Designing a minibinder against ribosomal protein bS16

A tyrosine on one of the target's strands marks this site, with a glycine- and lysine-rich loop to one side and hydrophobic side chains to the other. The target is small ribosomal subunit protein bS16 from Ruthia magnifica subsp. Calyptogena magnifica, and the binder is a helical protein of 92 residues. All structures and binding effects here come from calculation, not experiment.

Target sequence: MVKIRLARGGAKKKPFYLIVATDSRKRRDSGYYIERLGYFNPVAHGQEVRLTIEKDRFAYWTSKGAQISDRVKQLVKEFKDPSIYEKRVAT

Starting binder: SEEEFEEFRKESKKLLKRAKKVYDELAKMEVEDEEKKEEIMETYKQLVKKFKKKLSAPPEGDLEEYIKESRKYAPSLRIIIGLMEDVIEENQ

Here is the predicted structure of the unmutated complex.
């Protein structure tokens, strides 16, 4: 089963999260993920992008029945991006 | 408006207090994935530092734009609270 979740990315001092599609069977502690679907920078400021989502890839996995984690659901809701699909985050 | 910013400041102080409680609980917990815990806690610290600066400093420039920029930190902090709560739940 595929799950869409947040995973920590990047360097330890850069609080940067990836939105990833993962296989939930036996690999949650292995660090593997199937595909990066976007990212979330919770400390973005100025011109920095706070949230990006690859719309077509996100839609593909949801059409295949991927489960969306509570944190990804919350992320979409909190930013009221009619597109998780888009970015209001770019502004 | 000044009333809008003061209401936002009040709401944000409540959110910061809630976030601190969750952070303190996580900080004293022994967890399976210590690296994950440390990364989330570092994110919390950086976010709170920036958020508190926006709440305590006099608004600069256009008040409406300052409020709009400051509002972006609250949803980010709610996500980080959720991440901390997830780790706590996984280790109870």
């Amino acid at each position: 089963m595929v799950k869409i979740r947040l995973a920590r990315g990047g360097a330890k001092k850069k609080p940067f999260y990836l939105i990833v599609a993962t296989d939930s069977r036996k690999r949650r502690d292995s660090g593997y993920y199937i595909e990066r679907l976007g990212y979330f920078n919770p400390v973005a400021h100025g011109q920095e992008v706070r949230l990006t989502i690859e719309k077509d890839r996100f839609a593909y996995w949801t059409s295949k029945g991927a489960q969306i984690s509570d944190r990804v659901k919350q992320l979409v809701k909190e930013f009221k991006d009619p597109s998780i699909y888009e970015k209001r985050v770019a502004t | 408006s000044e009333e809008e910013f003061e209401e936002f400041r009040k709401e944000s102080k409540k959110l910061l207090k809630r976030a601190k409680k969750v952070y303190d609980e996580l900080a004293k917990m022994e967890v399976e994935d210590e690296e994950k815990k440390e990364e989330i806690m570092e994110t919390y610290k950086q976010l709170v530092k920036k958020f508190k600066k926006k709440l305590s400093a006099p608004p600069e420039g256009d008040l409406e734009e300052y409020i709009k920029e400051s509002r972006k930190y609250a949803p980010s902090l709610r996500i980080i609270i959720g991440l901390m709560e997830d780790v706590i739940e996984e280790n109870q």

That tyrosine, the target's Y17, is initially met by T43 on the binder's helix 2 and L83 on helix 3. Each round is compared with the baseline, the best design so far.

Round 1. The swap I80M leaves predicted binding about the same and is not kept. Either side chain rests against the target's P42, so methionine appears to offer nothing new. The binder's T43 loses its hydrogen bond to Y17 without evident cost.

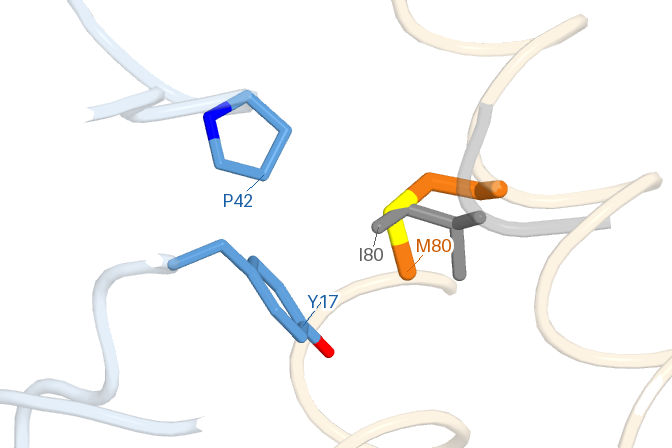
I80M near the target's Y17 and P42, with the old side chain gray, the new one orange and target residues blue. In every panel, a dashed line is a polar contact in that particular model; the description keeps to bonds found in a majority of the models.

Round 2. E38M and L47F together are neither favored nor disfavored by the calculation, and the baseline stands. Position 38 has no lasting hold on the target. The ring at 47 keeps leucine's contact with the target's V43 and adds P42, but the binder's S76 loses its hydrogen bond to the P42 backbone, perhaps offsetting the gain.

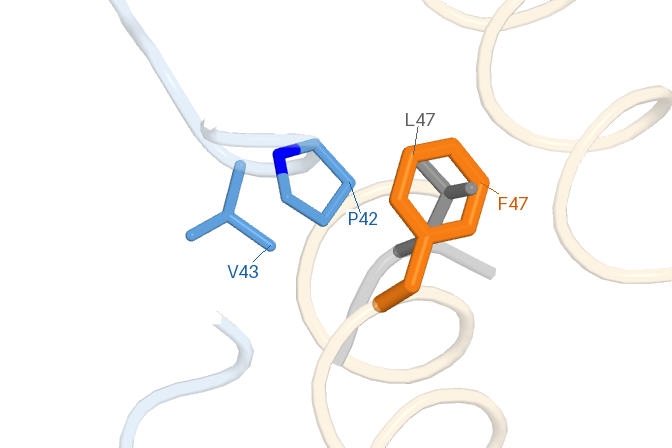
L47F with the target's P42 and V43.

Round 3. P75G is predicted to strengthen binding and enters the baseline. In helix 3, the proline lies against the target's E78 and F79, whereas glycine only grazes them. Less contact does not itself explain a gain. Proline lacks the backbone NH used in helical hydrogen bonding, so removing it may let the helix settle better, or may relieve crowding.

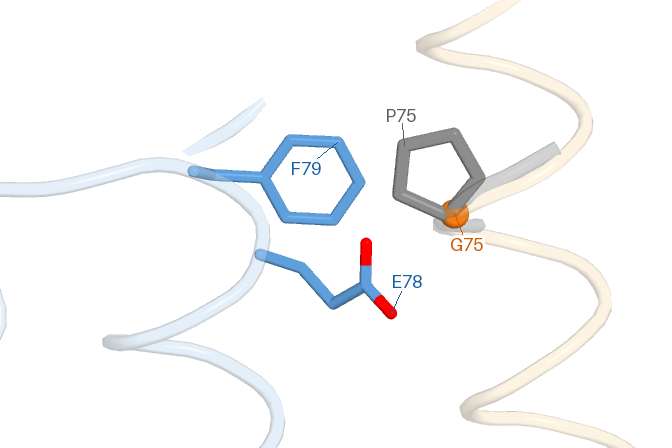
P75G with the target's E78 and F79.

Round 4. The calculation favors E39Y with K72G, and both are carried forward. Glutamate at 39 touches only the target's R8. Tyrosine also lies against G10, A11, K12, P15 and Y17, and hydrogen bonds to the backbone of G10 and F16. Position 72 skims the target's R50 and F79 before and after. Elsewhere, the binder's E35 and E42 gain salt bridges to the target's R8 and K13, and E69 meets the target's H45. A ring filling the loop is the likeliest explanation, though neither swap is tested alone.

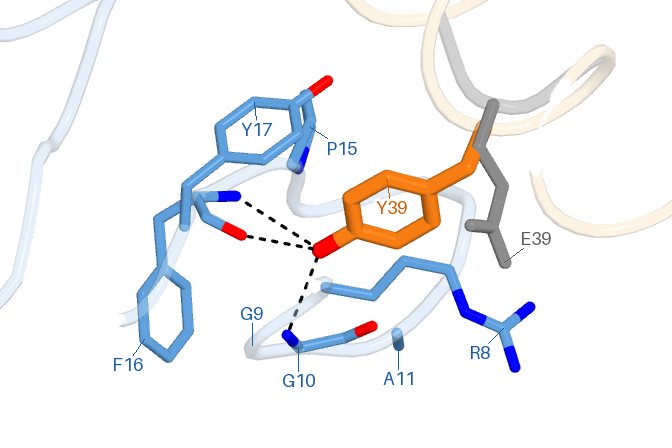
E39Y among the target's R8, G9, G10, A11, P15, F16 and Y17.

Round 5. D24E with E25R makes no appreciable difference to predicted binding, so neither is kept. Both sit on helix 1, clear of the target. The bridge from the binder's E42 to the target's K13 disappears, suggesting that it contributes little.

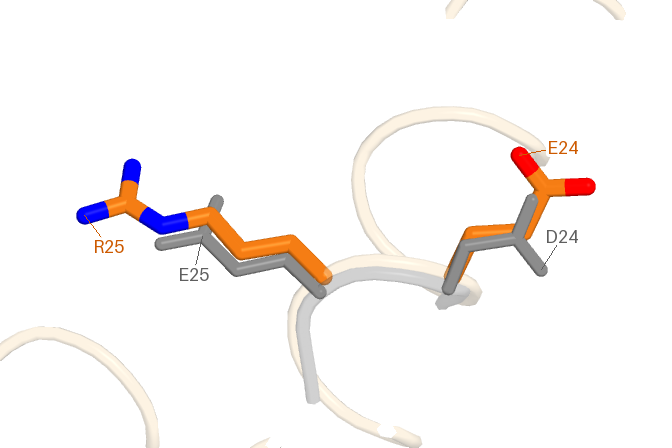
D24E and E25R, with no target residue near enough to draw.

Round 6. Q46I is neutral in the calculation and is set aside. Isoleucine preserves contact with the target's P15 but cannot make glutamine's hydrogen bond to the K13 backbone. That bond appears dispensable.

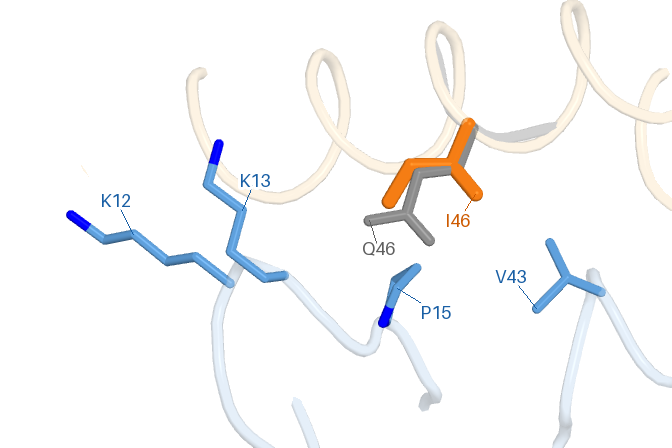
Q46I with the target's K12, K13, P15 and V43.

Round 7. S76F is predicted to weaken binding sharply and is discarded. Serine on helix 3 hydrogen bonds to the target's R50 and the backbone of P42. Phenylalanine touches these residues plus F40 and F79, but forms neither bond. On helix 2, T43 and L47 lose their contacts with the target's P42 and V43. The ring probably wedges into a space suited to a small polar group, and new contacts elsewhere do not compensate.

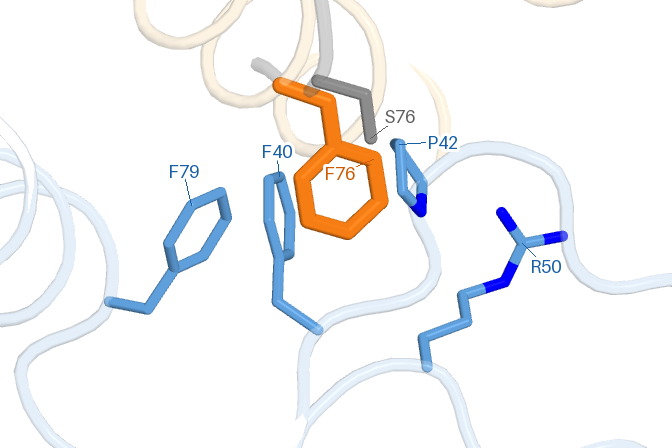
S76F among the target's F40, P42, R50 and F79.

Round 8. G82Q and L83V are disfavored by the calculation, leaving the baseline in place. Glutamine hydrogen bonds to the target's R71 and Q74, where glycine hardly reaches R71. The shorter valine, however, keeps only R71 and gives up leucine's contacts with L6 and Y17. The binder's R78 also loses its backbone hydrogen bond to Q74. Lost hydrophobic packing is a plausible cause, but the swaps are not separated.

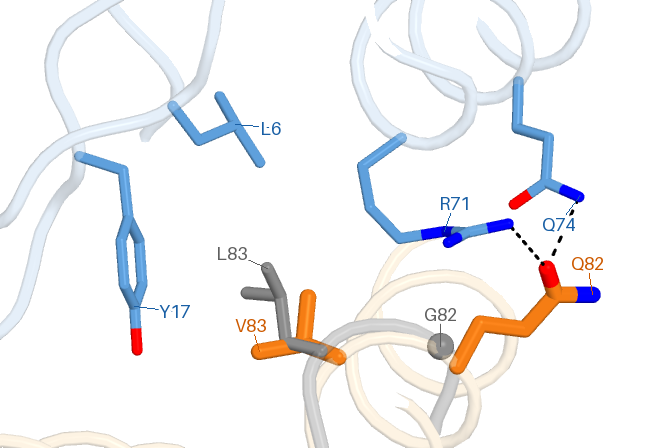
L83V and G82Q with the target's L6, Y17, R71 and Q74.

Round 9. With K10R in the binder, predicted binding holds level, and the swap is dropped. It exchanges one positive side chain for another on helix 1, away from the interface.

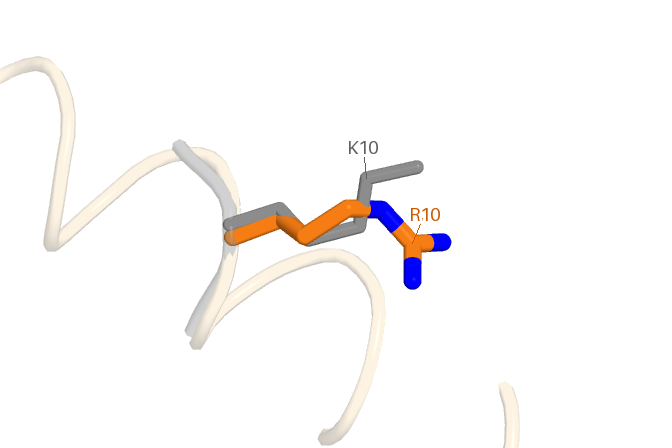
K10R, with no target residue within drawing range.

Round 10. The calculation is indifferent to G61E, which is not retained. This binder loop position engages the target with neither residue, so the added negative charge has no partner there.

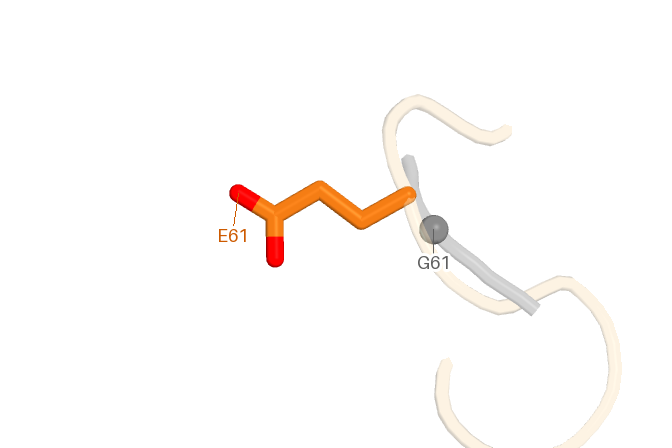
G61E, with no target residue close enough to show.

Round 11. T43E with E90M is strongly disfavored by the calculation, and both are dropped. Threonine nestles among the target's P15, Y17 and P42 and hydrogen bonds to Y17. With glutamate the binder shifts, and position 43 instead forms a hydrogen bond to the target's Y33 and a salt bridge to R36. The binder's Y39 and Q46 lose contact with K12 and P15 in the target's loop. Position 90 stays off the target, so the likelier culprit is a longer, charged side chain in a snug, largely nonpolar spot.

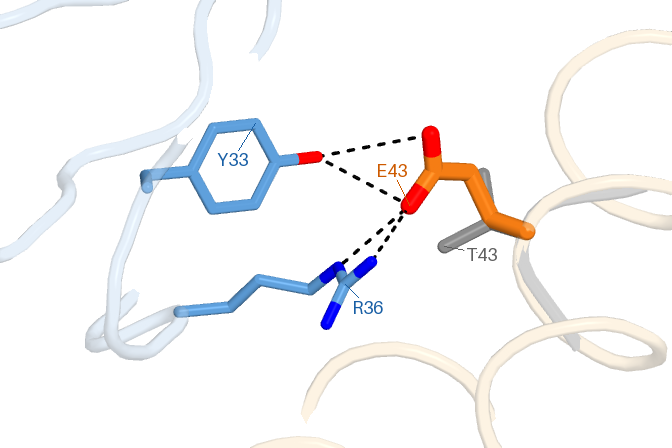
T43E with the target's Y33 and R36, the old binder overlaid on the new pose.

Round 12. K36D brings no clear change in predicted binding and is not adopted. Lysine has no stable partner, while aspartate forms a salt bridge with the target's R28. Meanwhile the binder's E35 trades its bridge to R8 for a backbone hydrogen bond, so one charge pair may simply replace another.

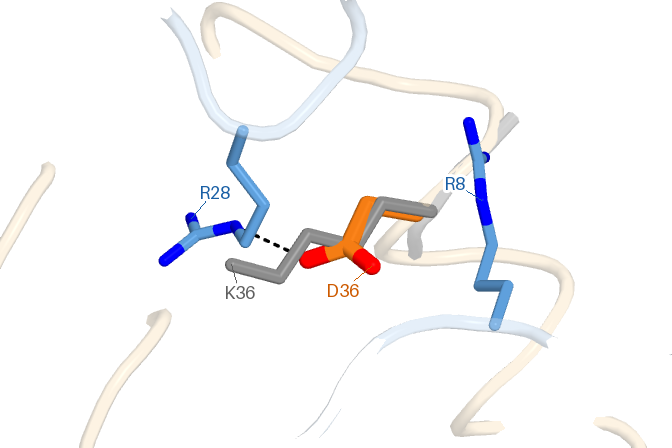
K36D with the target's R8 and R28.

Round 13. Q46F with L47F is predicted to weaken binding, and the pair is discarded. The ring at 46 keeps the target's P15 and adds V43 but loses the bond to the K13 backbone. The ring at 47 again touches P42 and V43, while the binder's T43 loses P42. Rounds 2 and 6 tolerate L47F and the loss of that bond, which points to bulk at 46, or crowding between adjacent rings.

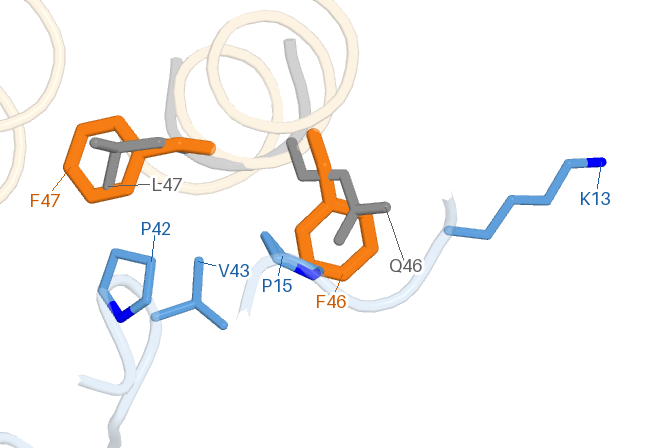
Q46F and L47F with the target's K13, P15, P42 and V43.

Round 14. K36Q leaves the calculated binding essentially unchanged, so lysine stays. Unlike lysine, glutamine leans on the target's R8 and hydrogen bonds to it. Such a bond may gain little over the ones both groups can make with water.

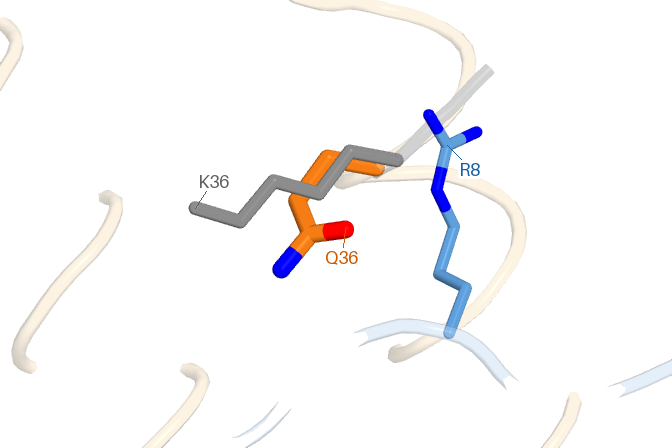
K36Q with the target's R8.

Round 15. For Y39F the calculation shows no preference, and tyrosine remains. Phenylalanine loses the hydrogen bonds to the target's G10 and F16 and the contact with A11, yet still meets R8, G10, K12, P15 and Y17. This suggests that the ring matters more than its hydroxyl.

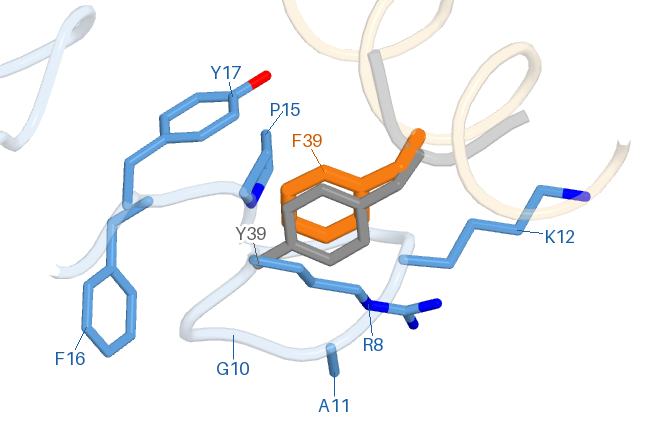
Y39F among the target's R8, G10, A11, K12, P15, F16 and Y17.

Round 16. E35Y and E42G are predicted neither to strengthen nor to weaken binding, and are not kept. Tyrosine lies against the target's R8 in place of a salt bridge, and glycine abandons the target's K13. The binder's D33 takes over the pairing with R8, so these peripheral charges look replaceable.

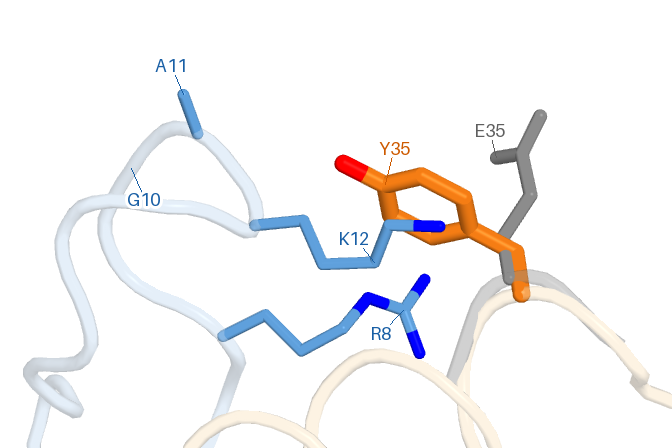
E35Y with the target's R8, G10, A11 and K12.

Round 17. The binder swap I40A has little effect on predicted binding and is left out. Both side chains only brush the target's Y17. As in round 1, the hydrogen bond from the binder's T43 to Y17 lapses without a penalty, suggesting that threonine's fit counts for more than this bond.

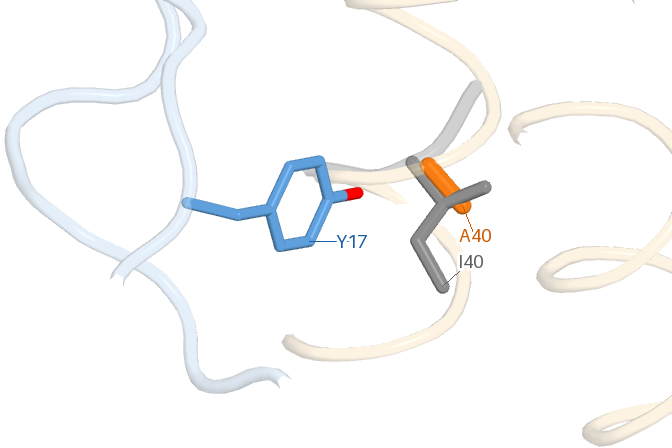
I40A with the target's Y17.

Round 18. E32F comes out even in the calculation, and the baseline holds. Glutamate in this binder loop just reaches the target's R28, and phenylalanine finds no lasting contact.

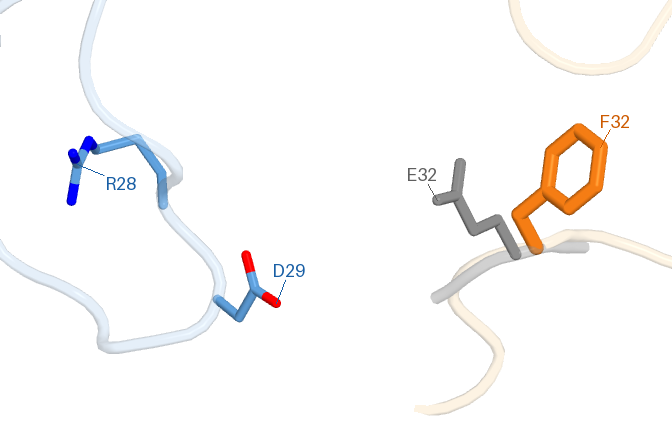
E32F with the target's R28 and D29.

Round 19. Predicted binding is about the same with K36L, which is not retained. Leucine rests against the target's R8 and R28, contacts that lysine lacks. Charged, polar and hydrophobic replacements at 36 all reach the target without a computed benefit, so the position seems peripheral.

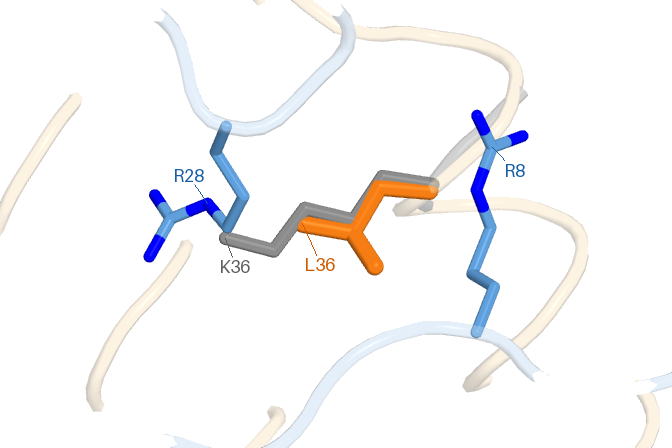
K36L with the target's R8 and R28.

The best design is the baseline from round 4, carrying E39Y, K72G and P75G. It is predicted to bind far more strongly than the start, and its interface is modelled with confidence.

Final binder: SEEEFEEFRKESKKLLKRAKKVYDELAKMEVEDEEKKEYIMETYKQLVKKFKKKLSAPPEGDLEEYIKESRGYAGSLRIIIGLMEDVIEENQ

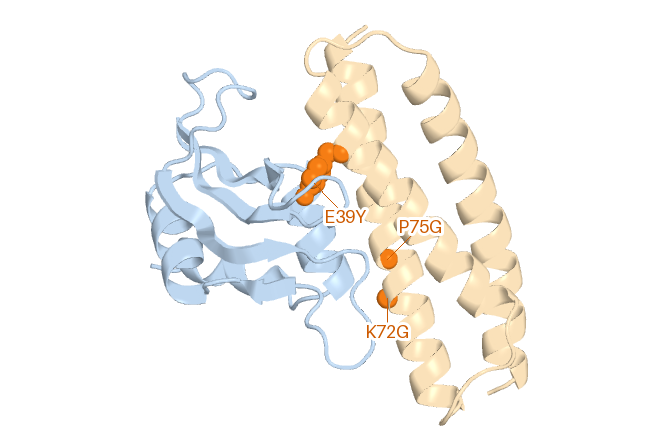
The final complex, with the target pale blue, the binder pale orange and side chains that differ from the start as orange spheres.

On the binder's helix 2, the predictions favor an aromatic ring at 39, tyrosine or phenylalanine, lying between the target's R8, P15 and Y17, although that gain is seen only alongside K72G. Position 43 appears to need a compact, uncharged residue such as threonine against P15, Y17 and P42.

On helix 3, they favor glycine over proline at 75, and a small hydrogen-bonding serine at 76 facing the target's P42 and R50. Leucine at 83 appears worth keeping for its reach to L6 and Y17. The binder's I79 touches the target's F40, Q74 and L75, and its R78 and D86 pair with the target's E78 and R71, but these positions are untested.

The calculation argues against a ring at binder position 76 and adjacent rings at 46 and 47, and probably against glutamate at 43 or a shorter side chain at 83. Changes at the rim, at 32, 35, 36 and 42, bring no predicted gain.